# A nanobody against an MmcQ-like protein

The surface our nanobody covered, on an MmcQ-like protein from Flavobacteriia, took in a helix near the N terminus, a few strand residues and neighbouring loops. It mixed hydrophobic side chains with many acidic ones.

Here was the target: MNRDQVIHFCENLPHAEATFPFDEHTLVFKIAGKMFALLPLEKDPQMGLKFPPDLLEALRDEHPAIFHGAYMNPTHWGGVYLDGTAASGELQTWIKTSYNLVVAKLPRAQRTQYPLLP

And here was the starting binder: EVQLVESGGGLVQPGRSLTLSCAASGFISDFDRLTWYRQAPGKQRELVAFISYSLRGYADSVKGRFTISRDNAKNSIYLQMNSLRPEDTALYYCAAAKLPRNRSESSKYYWGQGTQVTVSS

This is the structural model for those sequences.
């Protein structure tokens, strides 16, 4: 998946909101007001996603699409290239993982409004 | 090389509407980002509205009053400005950008020269 396809995929996730909270150059997708994907539009085709820390550490070592991005907390946020290095199914899985991590940390009262993605 | 030319500016009373147009000499469908900026005398240039891919965005100061649109067949970008206020007085610019497709590529921007909008009693 390229940047255009990733943006389309994220736009169509349930309850996802496309925003520009920092500046006009950084597209951020939010669920319930919390970030799950960050796309710096002026850099090489890439995005920041939230990962479980153990998975992120393993992916940085093993997967050529995963890199150390300066996207917030590097323990939980990883950079992902959108240049064809990752398969579309992998990218969709990682985006859903990020979305679900955010939903899972919402207060219980809010969480019932935002089903986890399958 | 693409050239952008704005038109539709003028002097209007508060509460009135204007439509700005931006004509491109090339295909606007080739661009990933289409933007309107404005700059008032003595102030920094500020974002007004944009289309990035399929997404539209607006500065908070203009949300609900301004609408950006595109017509690929006419190679034109529009800004519909309703309920104009004196603080909307500025020189309005359109811009078009090709965003990087590959590592180590840079964004390429094309700018218009601007059209003046003055909102005054």
């Amino acid at each position: 998946m390229n940047r255009d396809q990733v943006i389309h995929f994220c736009e169509n996730l349930p309850h996802a909101e496309a925003t520009f909270p920092f500046d006009e150059h950084t597209l951020v997708f939010k669920i319930a007001g919390k970030m799950f994907a960050l796309l710096p539009l002026e850099k090489d085709p890439q995005m920041g996603l939230k990962f479980p820390p153990d998975l992120l550490e393993a992916l940085r070592d093993e997967h050529p699409a995963i890199f150390h991005g300066a996207y917030m907390n590097p323990t939980h946020w990883g950079g992902v290239y959108l240049d064809g290095t990752a398969a579309s199914g992998e990218l969709q899985t990682w985006i859903k993982t990020s979305y679900n991590l955010v939903v899972a940390k919402l207060p219980r009262a809010q969480r019932t409004q935002y089903p986890l993605l399958p | 090389e693409v050239q952008l030319v704005e038109s539709g500016g003028g002097l209007v009373q508060p509460g009135r509407s204007l439509t700005l147009s931006c004509a491109a000499s090339g295909f606007i469908s080739d661009f990933d980002r289409l933007t309107w900026y404005r700059q008032a005398p003595g102030k920094q240039r500020e974002l007004v509205a944009f289309i990035s891919y399929s997404l539209r965005g607006y500065a908070d100061s203009v949300k609900g009053r301004f609408t950006i649109s595109r017509d690929n067949a006419k190679n034109s970008i529009y800004l519909q400005m309703n309920s104009l206020r004196p603080e909307d007085t500025a020189l309005y610019y359109c811009a078009a950008a090709k965003l990087p497709r590959n590592r180590s590529e840079s964004s390429k921007y094309y700018w218009g020269q601007g059209t003046q909008v003055t909102v005054s009693s």

We number sequentially along each chain, without an antibody scheme, and every substitution was in the binder. All the structures and shifts in binding came from computation, and none from experiment. A script made each variant from the best design so far, which we call the incumbent.

## CDR3, CDR1 and the acidic patches

According to the structural model, R103Y decreased binding. In CDR3, the arginine had rested against target D44 and Y81 and formed a salt bridge with D83. The variant could not be placed reliably, so we can only infer that these acids preferred a positive partner.

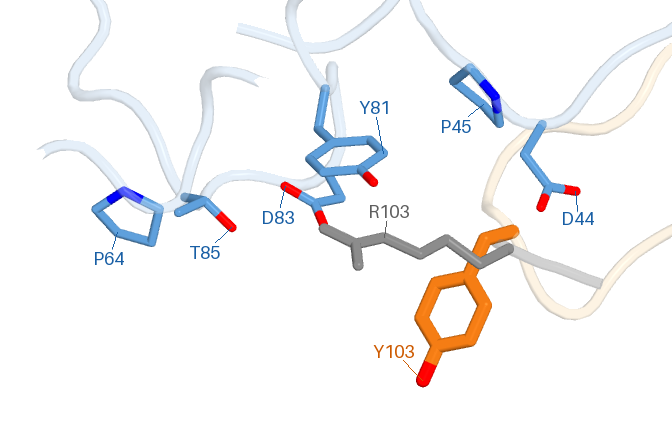
R103Y is shown with the old side chain gray, the new one orange and target residues, including D44, Y81 and D83, blue. In every panel, a dashed line is a polar contact in that particular model; the discussion ignores those that don't recur across predictions.

Next came R101I, and the predicted verdict was a loss. This CDR3 arginine had only grazed target D4 and P45, and the variant had no dependable pose, so the contacts offered little explanation.

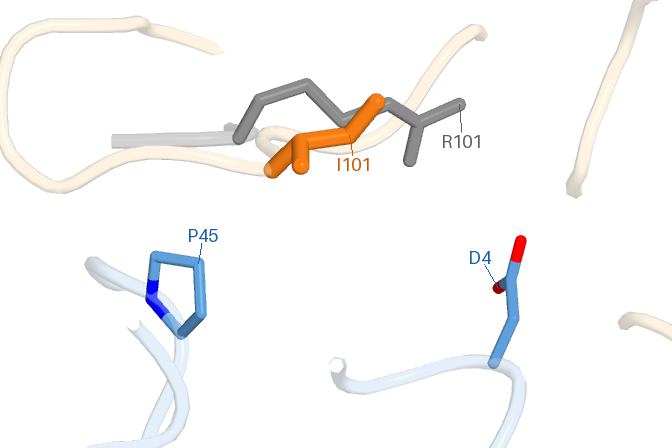
R101I appears beside target D4 and P45.

Between the incumbent and R33Y/P100G, the better predicted binder was by far the incumbent. R33, in CDR1, had held target E24 through packing, a salt bridge and a hydrogen bond to its backbone, while P100, in CDR3, had leaned on target E42. The new pose was uncertain, and we could not divide the blame.

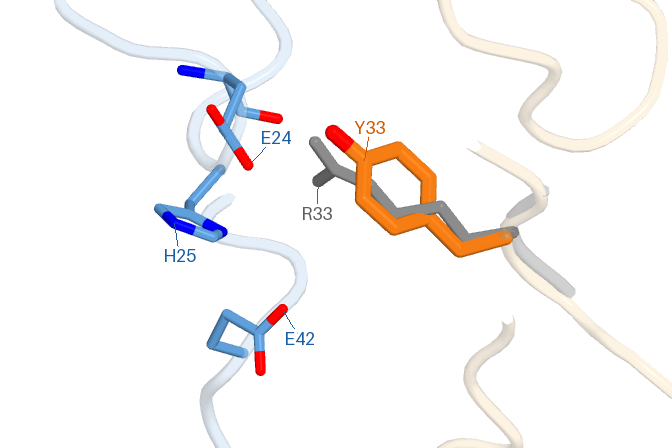
R33Y, laid onto the earlier pose, is shown with target E24, H25 and E42.

## CDR2 and the helix

The S54G variant was expected to bind far more avidly than the incumbent, and took its place. The CDR2 serine had hydrogen-bonded to target E11, whereas glycine made no lasting contact. Its neighbours rearranged: binder S52 met target F20, binder L55 traded target L27 for T19, and binder Y53 stopped packing against target R3 and D4. Perhaps glycine's flexibility let the loop settle differently, though the contacts did not clearly explain so large a gain.

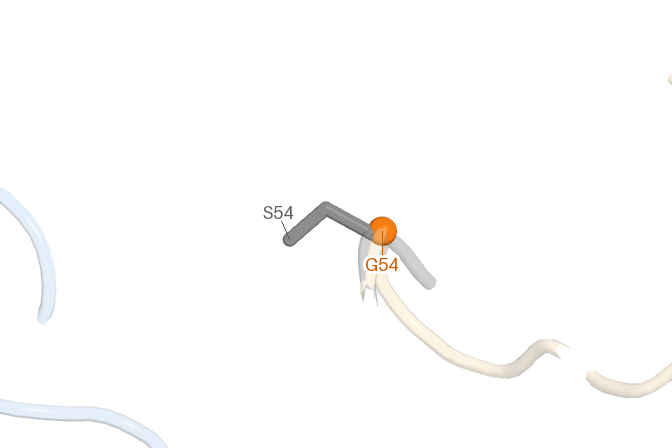
S54G is shown with the old binder laid onto the new pose.

Bearing Y53I, the binder was predicted to bind much less strongly. Tyrosine had reached both I7 and L41 of the target, but isoleucine reached only I7. A short, branched side chain probably could not span what the ring had covered.

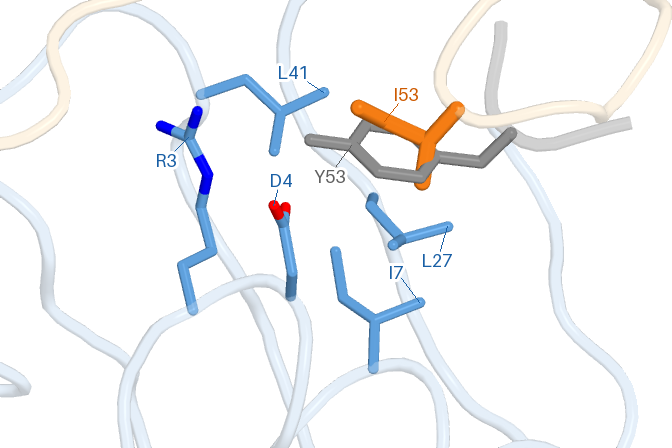
Y53I appears among target R3, D4, I7, L27 and L41.

## CDR3 beside target D44

In the model, R103L reduced binding. Leucine still touched target D44 and D83, but gave up Y81 and the salt bridge. That left a greasy side chain against two carboxylates, plausibly a poor match.

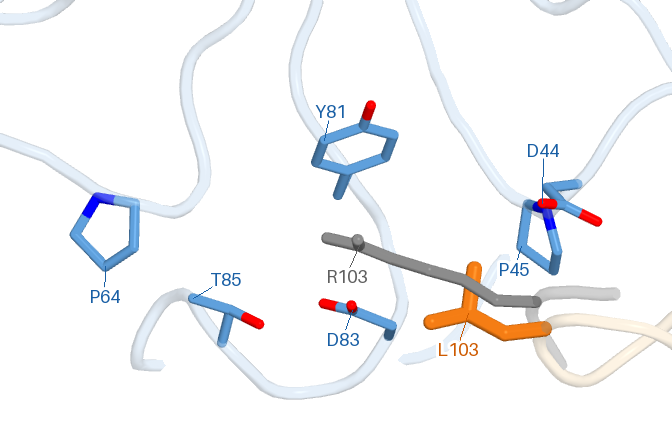
R103L is shown with target D44, Y81 and D83.

For R103K, the computed verdict was a gain, and lysine joined G54 in the incumbent. It kept only the packing against target D44, so the salt bridge to D83 was evidently dispensable. Elsewhere, binder D32 no longer sat close to the like-charged target D4. Taken with tyrosine and leucine, this suggested a preference for a flexible positive side chain, without settling why lysine beat arginine.

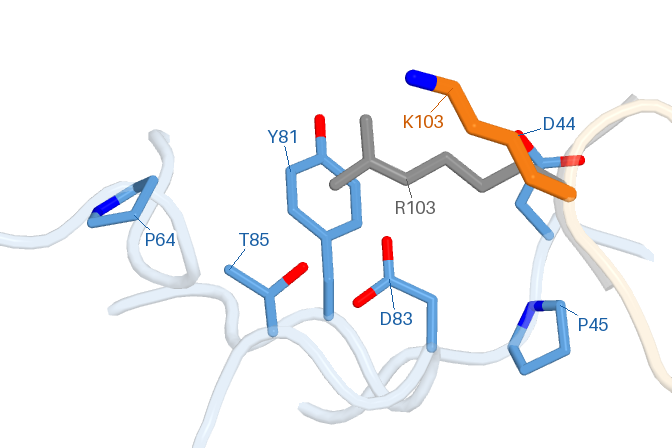
R103K appears with target D44, Y81 and D83.

## The hydrophobic patch and the loop around target E42

Of the incumbent and S52Y/P100N, the incumbent was predicted to be much the better binder. Y52 added target I7 and L41 to serine's contact with F20, but binder Y53 lost those same two partners, as though the rings competed. N100 kept the backbone hydrogen bond to target R3 and lost proline's packing against E42. Either substitution could have been costly.

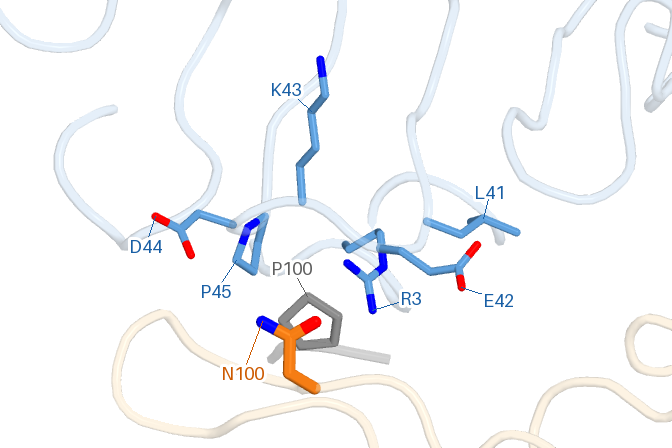
P100N is shown with target R3 and L41 through P45.

The S52L/P100G variant was expected to bind far less avidly than the incumbent. Position 52 exchanged target F20 for I7, L27 and L41, while glycine lost proline's contact with target E42. The whole pose shifted, and binder R33 lost its salt bridge to that glutamate. This pair alone could not tell us which substitution was responsible.

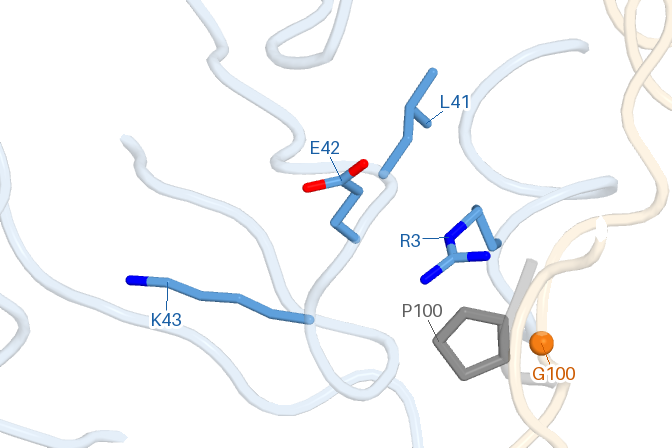
P100G appears with target R3, L41, E42 and K43.

Carrying F50R/R101E, the binder was modelled as binding much less strongly. F50, in CDR2, had lain against target F20 and E24. In this incumbent, R101 had formed a salt bridge with target D4, though close to the positive R3. No trustworthy pose emerged, but losing an aromatic contact and putting an acid near an acid were both plausible costs.

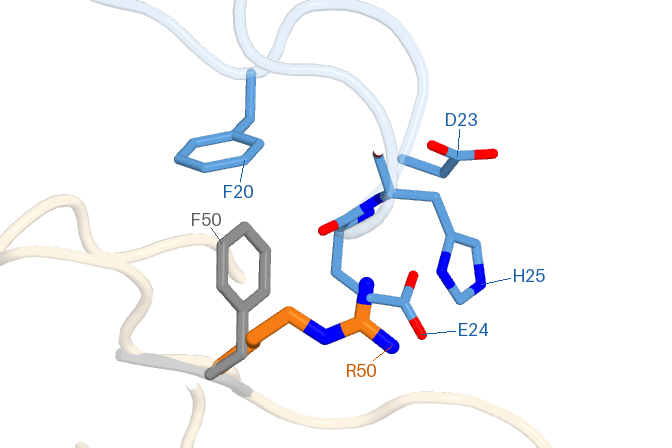
F50R, laid onto the earlier pose, is shown with target F20, D23, E24 and H25.

According to the model, Y53I, now tried with K103 present, sharply decreased binding again. Isoleucine retained target I7 but lost L41 and tyrosine's hydrogen bond to R3. A new hydrogen bond from binder R33 to target H25 apparently did not compensate.

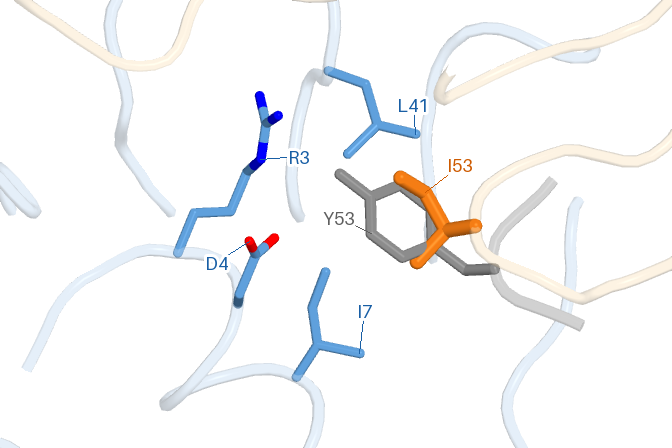
Y53I appears beside target R3, D4, I7 and L41.

Then came Y53K, and the predicted verdict was a heavy loss. The variant could not be positioned with confidence. Lysine presumably made a poor replacement for a ring that had covered target I7 and L41, and it may have brought positive charge toward target R3.

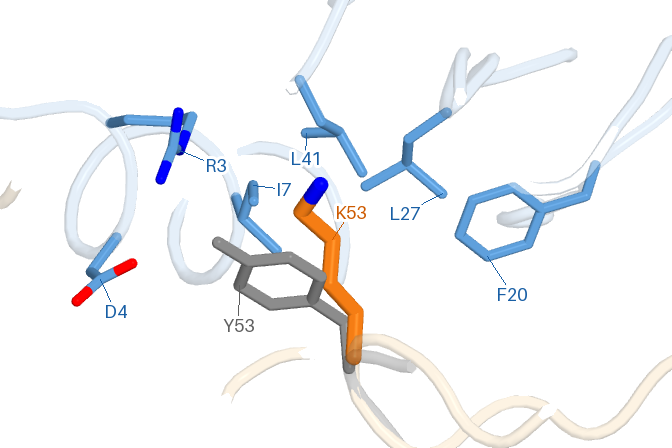
Y53K, laid onto the earlier pose, is shown with target R3, I7 and L41.

Between the incumbent and P100G alone, the better predicted binder was the incumbent. The backbone hydrogen bond to target R3 survived, but the packing against E42 went, as did hydrogen bonds from binder S104 and S107 to target D44 and E42, respectively. Proline's ring restricts the backbone, so it may have both supplied a contact and held CDR3 in shape.

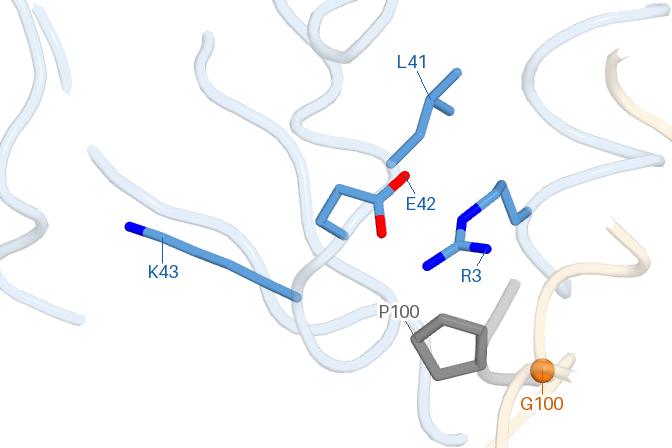
P100G is shown beside target R3, L41, E42 and K43.

The P100S/Y109R variant was expected to bind much less avidly than the incumbent. Both original CDR3 residues had pressed against target E42, and the tyrosine had also hydrogen-bonded to it. Those contacts gave way to a salt bridge from R109. Charge pairing seemed insufficient to replace a close fit, although the arginine was never tested alone.

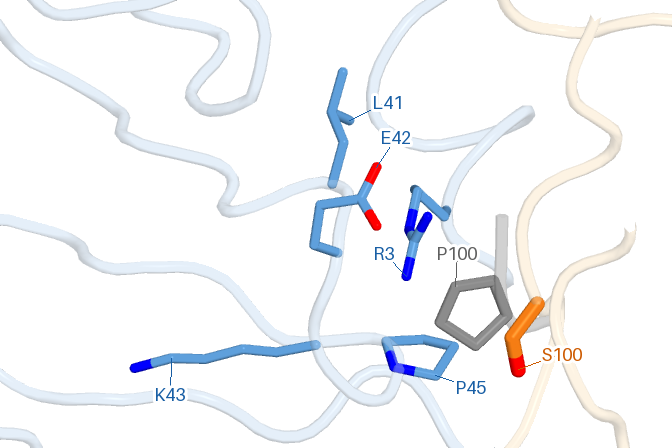
P100S appears with target R3, L41, E42, K43 and P45.

With N102T, the binder was predicted to bind with about the same strength, and the incumbent stayed. Asparagine and threonine both merely brushed target D44 and P45, consistent with a CDR3 position at the margin of the interface.

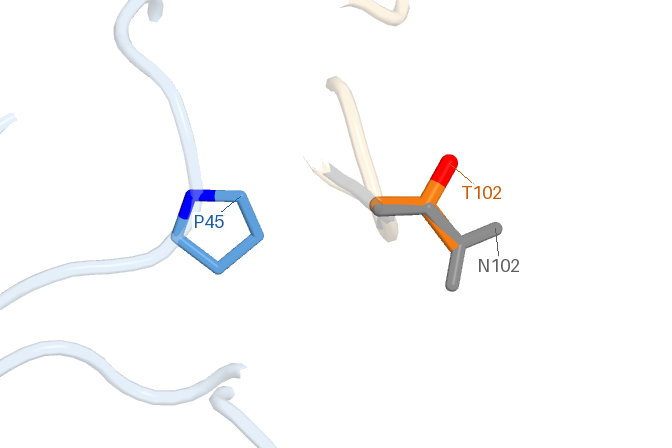
N102T is shown beside target P45.

## CDR2 between helix and strands

The model indicated that F50I/L55Y greatly decreased binding. I50 retained target F20 and E24. Y55 kept target A18, exchanged F20 for L27 and added a hydrogen bond to E11. Although binder S104 lost its backbone hydrogen bond to target D44, other contacts appeared, so the contacts did not account for the size of the loss.

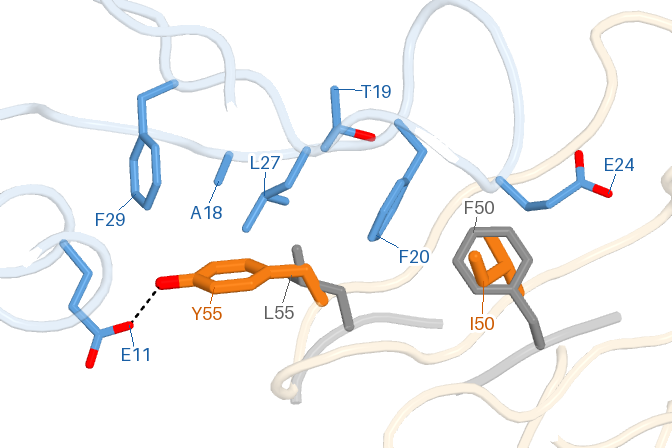
F50I/L55Y appears with target E11, A18, F20, E24 and L27.

For S52L/G54S, the computed verdict was a gain, and this variant became the incumbent. Position 52 left target F20 for I7 and L41, and the restored S54 hydrogen-bonded to target E11 again. Binder Y53 gained packing against target R3 and D4, and binder L55 against target I7, while binder R33 and F50 eased away from target E24. Leucine plausibly suited the hydrophobic patch, but it had also appeared in a large loss alongside P100G, and glycine had earlier beaten serine at 54. The value of each residue therefore seemed to depend on its company.

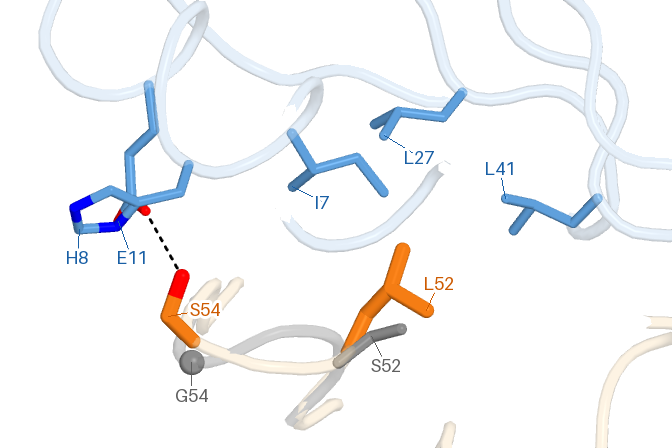
S52L/G54S, with the old binder laid onto the new pose, is shown with target I7, H8, E11, L27 and L41.

## The whole interface

That variant was the best overall, with a confidently modelled interface and far better predicted binding than the start. Because position 54 had returned to serine, it differed from the start only by S52L/R103K.

Here was its sequence: EVQLVESGGGLVQPGRSLTLSCAASGFISDFDRLTWYRQAPGKQRELVAFILYSLRGYADSVKGRFTISRDNAKNSIYLQMNSLRPEDTALYYCAAAKLPRNKSESSKYYWGQGTQVTVSS

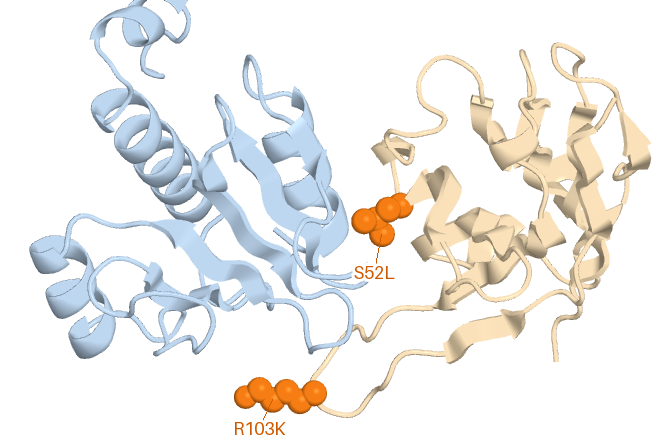
The final complex is shown with the target pale blue, the binder pale orange and the S52L/R103K side chains as orange spheres.

So what did this target want? The predictions favored a largely hydrophobic CDR2: F50 against target F20, L52 against target I7 and L41, an aromatic Y53 along the helix, and L55 against target I7, A18 and L27. At binder position 54 they favored glycine alongside S52, but serine paired with L52 did better still.

Around that patch, the preferred design met target E24 with hydrogen bonds from binder R33 and framework Y37. In CDR3, L99 covered target R3 and L41, a rigid P100 and an aromatic Y109 fitted against target E42, and a positive residue at 103, preferably lysine, lay beside target D44.

The predictions argued against isoleucine or lysine at binder position 53, glycine at 100, isoleucine at 101, and leucine or tyrosine at 103. Replacements of binder R33, F50, L55 and Y109 also fared badly, but only paired substitutions tested them, so the case for keeping each was less certain.